Nanobody substitutions against a DUF3037 domain-containing protein

The starting design is a 123-residue nanobody modelled against a DUF3037 domain-containing protein, which it meets through its CDR1 and CDR3 loops. Every structure and every effect on binding here is computed, not measured.

Target: MTAVTPRLSYQYVVLRCVPRVDREEFVNVGVVLYCEATGFLQGAWHVDRERLRAFAPGLDLDQVCDALEFVEGVCAGDERAGAVAGQPLGQRFGFLKAPRSTVLQPGPVHGGLTRDPARQLERLVEQLVS

Starting design: EVQLVESGGGLVQPGGSLRLSCAASGFPIGPFTVIGWVRRAPGKGEELVAYIIPHLSNTWYADSVKGRFTISADISKNTAYLQMNSLRVEDTAVYYCARSFGLSTDVSPYRYWGQGTLVTVSS

Structure prediction before any mutation:
């Protein structure tokens, strides 16, 4: 038996494109995953322009991408996130999982175990977004 | 800050080869990022010549370069590459590395662009 990497606790949210909040309709466009044990906070996104145009013909796709740029900055802790950039990883994830009244909204927080947070993020995007 | 830095351009004879590199920073190229190469020939508009989704190794090529160009990525180096073989005078252009959040074969959704690297194909 070869040694195996221990399974680590993680949390994630799916990012939802919500063109009209009042209609309660959405399409998943990304995932953000947080694993405290490895200091992992990253997101992955897939904006399917044809699917979004069919779903919401009047949707401003630049607005969706602007929102994703902000989320990416929060994950990286860079200047795109403004004051949030200086906060610890857990607080930055806490910010990302909080509801917002924008075209891009987080879904419920989910958790799991993984040996590889980066690989798990890829799997979640494949399963839930693409 | 998201940055894309191209390198590897230069002067090459027709039939020659050249390899372009695109070093990315400010985002990981591994998870569902679309990286493309766009070229602008003198007096012409922008043409997307190839893209890759690195973690899937999913690629696309414009008909004008299919069979001659190969796009690839090294996720561990956060770098994408464009191998250009059987170069023609018509391939002369400034080549830009670009990033999109979504899949497209046109240039409009590519939001981040590098500075460009000049490729000149002449005898």

Numbering runs sequentially along each chain, not by an antibody scheme. In CDR3, the binder's Phe101 lies between the target's Trp45 strand and Leu68 helix, while Arg99, Arg111 and Tyr112 engage that helix's acidic side chains. In CDR1, Phe32 rests against another target helix near Val125. Each candidate modifies the working design, the best so far.

1. Binder Leu56 in CDR2 has no steady target contact, and Leu103 in CDR3 only grazes target His46, Val47 and Arg49. What do L56K and L103I do?

Result: The pair is predicted to strengthen binding greatly and enters the working design. Ile103 lies against target His46, Val47 and Asp48, with a backbone hydrogen bond to Val47. Lys56 just reaches target Glu126, and binder His55 gains a hydrogen bond to target Glu122. Beta-branched isoleucine may favor the extended backbone that pairs with Val47, though neither substitution is tested alone.

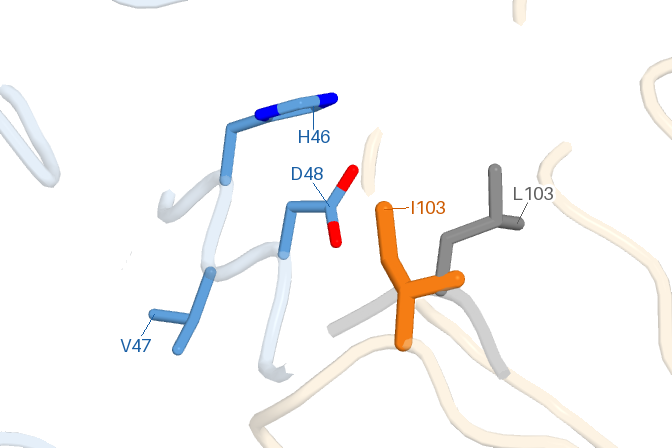
L103I, with the old side chain in gray, the new in orange, and target His46, Val47 and Asp48 in blue. Each close-up shows one of several predicted models, with close polar atoms joined by dashes; the text counts only contacts that most of the models share.

2. Binder Phe32 rests on target Glu122, Val125 and Glu126, and Arg99 forms a salt bridge with target Glu72. How do F32Y and R99I fare?

Result: They are predicted to weaken binding sharply and are dropped. The nanobody cannot be placed reliably. Losing the salt bridge or burying a hydroxyl could be responsible.

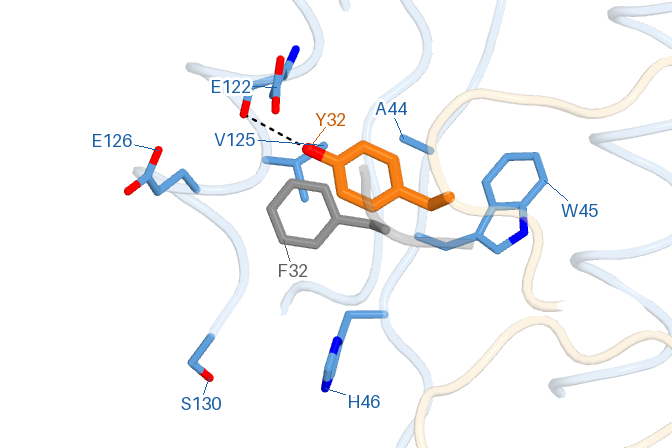
F32Y near target His46, Glu122, Val125 and Glu126.

3. Binder Arg111 pairs with target Asp66 and Glu69, touches Cys65 and hydrogen-bonds to the Asp62 backbone. What follows from R111P?

Result: This substitution alone is predicted to weaken binding greatly, so Arg111 stays. No dependable pose emerges. Proline cannot supply those polar interactions and may also distort the loop.

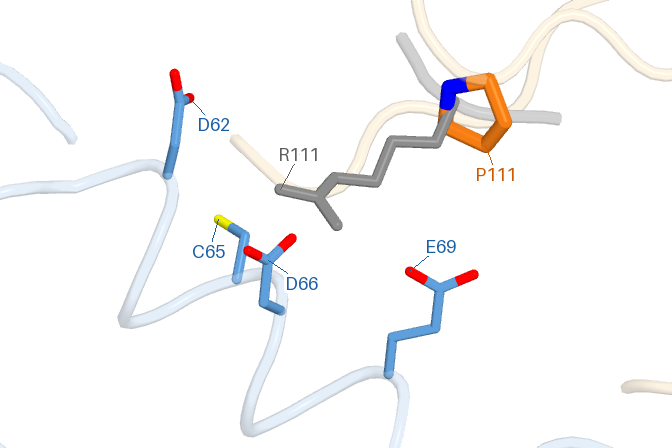
R111P laid onto the earlier pose, with target Asp62, Cys65, Asp66 and Glu69.

4. Binder Phe101 nestles among target Trp45, Cys65, Leu68, Glu69 and Glu72, while Tyr112 hydrogen-bonds to target Glu69 and Arg80. What about F101T with Y112W?

Result: Predicted binding weakens severely, and neither is kept. The placement becomes uncertain. Threonine probably underfills the phenylalanine's space, and tryptophan lacks tyrosine's hydroxyl.

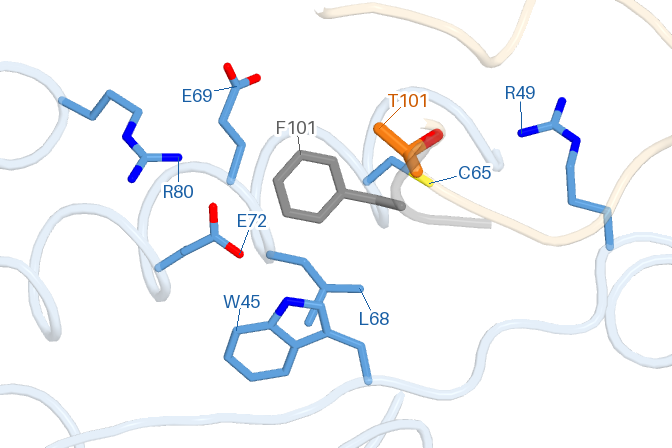
F101T superimposed on the earlier pose, with target Trp45, Cys65, Leu68 and Glu69.

5. Binder Phe27 in CDR1 brushes target Glu72, and Gly102 in CDR3 lightly touches target Val47 and Cys65. What is the effect of F27Y and G102T?

Result: The candidate is predicted to weaken binding greatly and is set aside. It has no trustworthy pose, and the faint original contacts do not explain the loss.

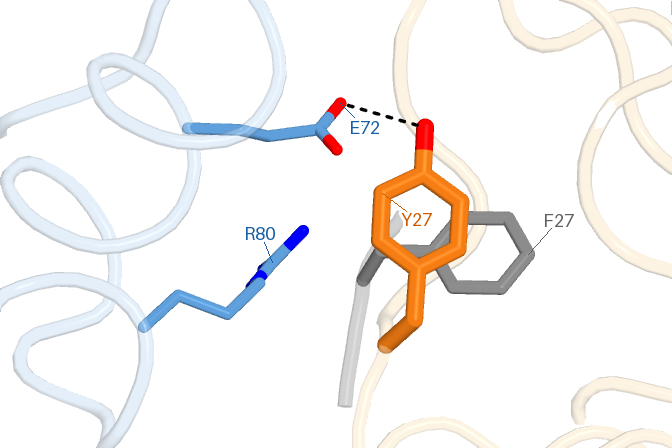
F27Y beside target Glu72 and Arg80.

6. Binder Pro109 in CDR3 leans on target Arg49, and Phe27 skims target Glu72. How does F27K with P109W compare?

Result: Binding is predicted to weaken substantially, leaving the working design unchanged. Yet Lys27 forms a salt bridge with Glu72, and Trp109 covers target Val47, Arg49, Leu52, Leu61 and Cys65. Binder His55 loses contacts with target Glu122 and Glu126, suggesting that local gains cost fit elsewhere.

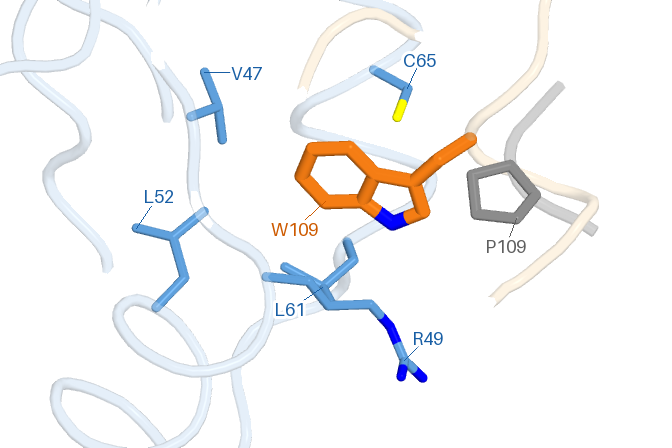
P109W with target Val47, Arg49, Leu52, Leu61 and Cys65.

7. Binder Pro28 in CDR1 makes glancing contact with target Gln42. What does P28L do?

Result: It is predicted to strengthen binding and is carried forward. Leu28 still only grazes Gln42, so direct contact does not explain the gain. Removing proline's backbone constraint may let the loop settle better.

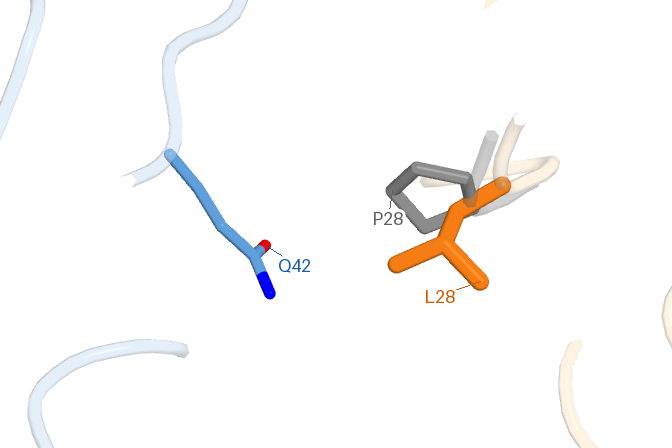
P28L next to target Gln42.

8. Binder Phe27 scarcely meets target Glu72, and Gly102 sits loosely by target Val47, Arg49 and Cys65. What happens with F27L and G102S?

Result: Together they are predicted to weaken binding markedly and are discarded. Ser102 presses against Val47 and Arg49, but binder Phe32 and His55 each lose an interaction with target Glu122. One possibility is that Phe27 supports the shape of CDR1.

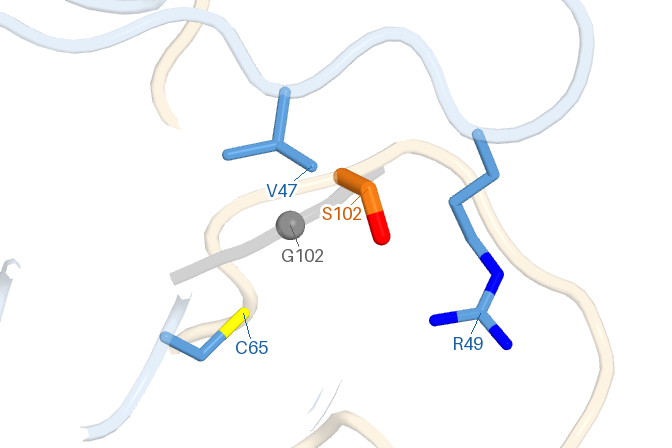
G102S with target Val47, Arg49 and Cys65.

9. Binder Arg111 lies along target Asp62, Cys65, Asp66 and Glu69. How does R111V fare?

Result: Valine is predicted to weaken binding greatly and is not adopted. No reliable complex results. Since valine lacks proline's backbone restriction, the likely shared cause is loss of a long, positive side chain facing an acidic patch.

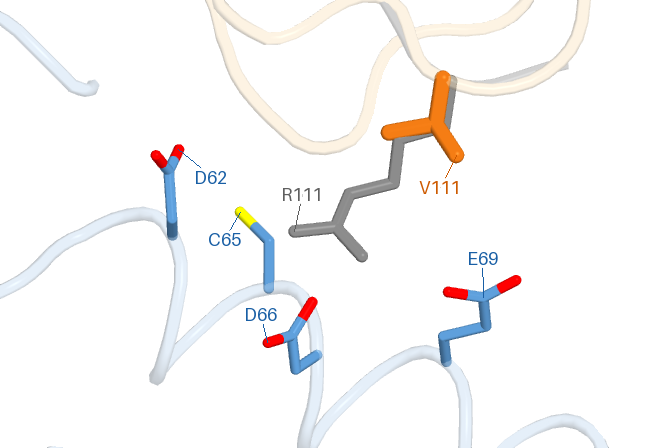
R111V overlaid on the earlier pose, with target Asp62, Cys65, Asp66 and Glu69.

10. Binder Phe32 now contacts target Ala44, His46, Glu122, Val125 and Glu126. Binder Arg99 pairs with target Glu72 but lies near the target's like-charged Arg80. What do F32W and R99L bring?

Result: A large weakening of binding is predicted, and both are rejected. The pose is unresolved. Any relief of repulsion may be outweighed by the lost salt bridge or tryptophan's bulk.

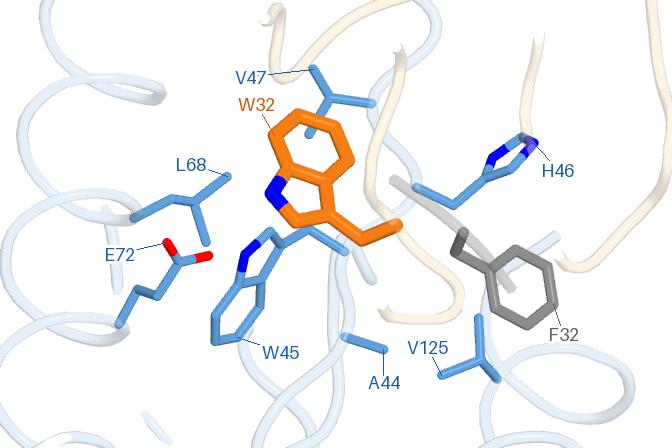
F32W placed on the earlier pose, near target Ala44, Trp45, His46 and Val125.

11. Binder Phe101 fills the space by target Trp45 and Leu68, while Ser104 in CDR3 just reaches target Arg49. What comes of F101G and S104R?

Result: They are predicted to weaken binding severely, so the working design stands. No convincing placement is found. Glycine presumably leaves a cavity, and the new arginine may repel Arg49.

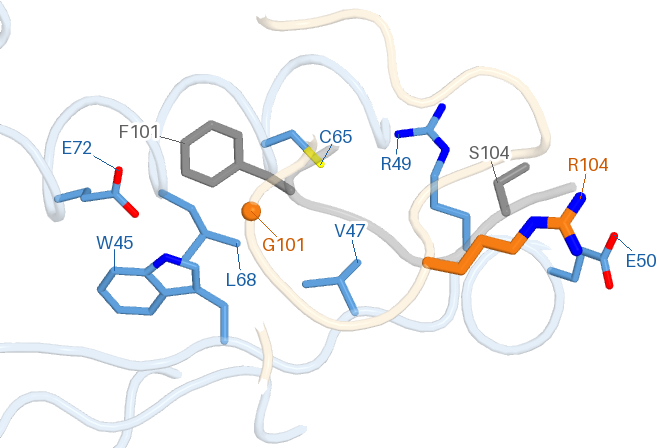
F101G and S104R laid onto the earlier pose, with target Trp45, Val47, Arg49 and Leu68.

12. Binder Phe32 sits between target His46 and Val125, and Tyr112 hydrogen-bonds to target Glu69 and Arg80. How do F32S and Y112E affect binding?

Result: Predicted binding weakens greatly, and neither is retained. The orientation is uncertain. Serine probably sacrifices aromatic packing, while glutamate would bring negative charge toward Glu69.

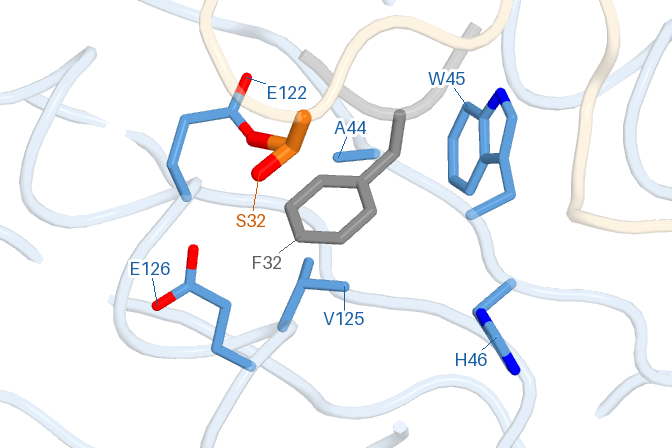
F32S among target Ala44, His46, Glu122, Val125 and Glu126.

13. Besides its hydrogen bonds, binder Tyr112 rests against target Glu69. What does Y112K do alone?

Result: Lysine is predicted to weaken binding sharply, so tyrosine remains. Lys112 makes no lasting target contact despite the acids nearby. The position appears to need tyrosine's shape and hydroxyl more than a complementary charge.

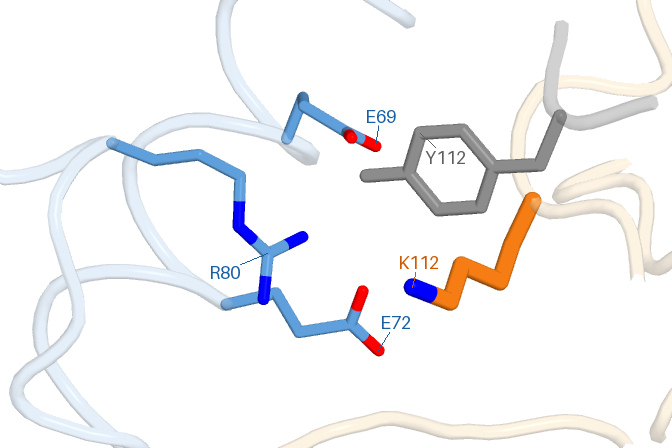
Y112K with target Glu69, Glu72 and Arg80.

14. Binder Gly102 hardly touches target Val47, Arg49 and Cys65, and Pro109 lies against that same arginine. What about G102I with P109D?

Result: The pair is predicted to strengthen binding and joins the working design. Ile102 fits against Val47, Arg49 and Cys65, and Asp109 forms a salt bridge with Arg49, against which binder Ser104 and Asp106 also settle. Better filling and charge pairing may both contribute. Unlike the other candidates altering position 102, this one keeps binder Phe27.

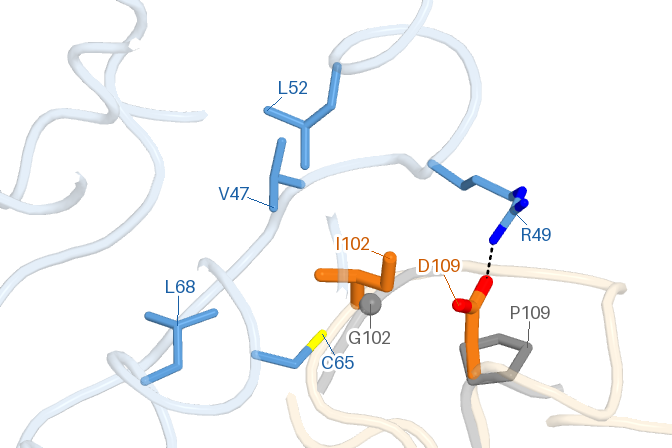
G102I and P109D with target Val47, Arg49, Leu52, Cys65 and Leu68.

15. Binder Pro31 in CDR1 rests on target Glu122, and Asp109 pairs with target Arg49. What follows from P31N and D109Q?

Result: They are predicted to weaken binding greatly and are left out. Asn31 hydrogen-bonds to target Gln42, but Gln109 only brushes Arg49, and binder Lys56 loses a salt bridge with target Glu126. Lost charge pairing or a looser CDR1 could account for this.

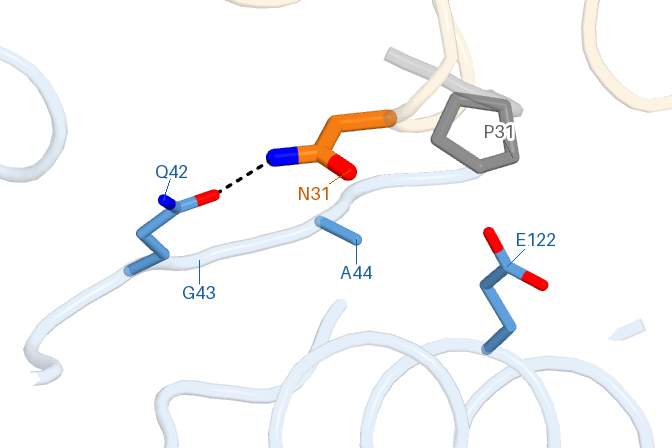
P31N near target Gln42, Gly43, Ala44 and Glu122.

The best design overall is candidate 14, carrying P28L, L56K, G102I, L103I and P109D. Its interface is modelled with confidence, and it is predicted to bind far more strongly than the start.

Final design: EVQLVESGGGLVQPGGSLRLSCAASGFLIGPFTVIGWVRRAPGKGEELVAYIIPHKSNTWYADSVKGRFTISADISKNTAYLQMNSLRVEDTAVYYCARSFIISTDVSDYRYWGQGTLVTVSS

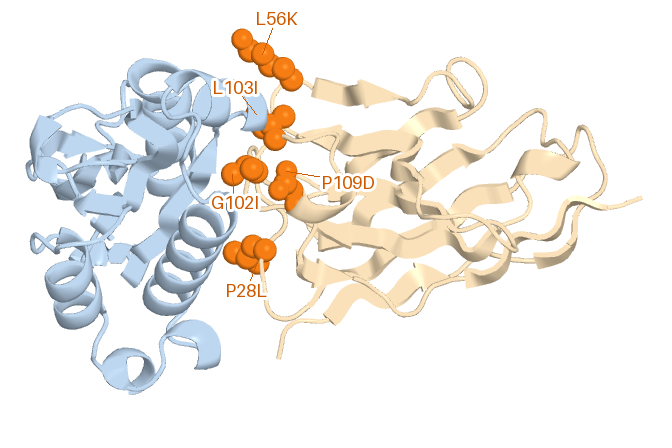
The final complex, with the target pale blue, the binder pale orange and side chains that differ from the start as orange spheres.

Against this target, the predictions favor aromatic packing bordered by matched charges. The clearest preferences are binder Arg111, facing target Asp62, Asp66 and Glu69, and binder Tyr112, hydrogen-bonded to target Glu69 and Arg80. Leucine is also preferred to proline at binder position 28.

Paired substitutions suggest, less certainly, keeping the binder's Phe32 and Phe101 for packing, Arg99 for target Glu72, Ile102 and Ile103 along the target's Val47 loop, Asp109 for target Arg49, and Lys56 for target Glu126. The predictions disfavor candidates that resize those aromatics, remove those charges, or replace binder Phe27 or Pro31. They also caution against adding local contacts while loosening the hold of binder Phe32 and His55 on the target's Glu122 helix.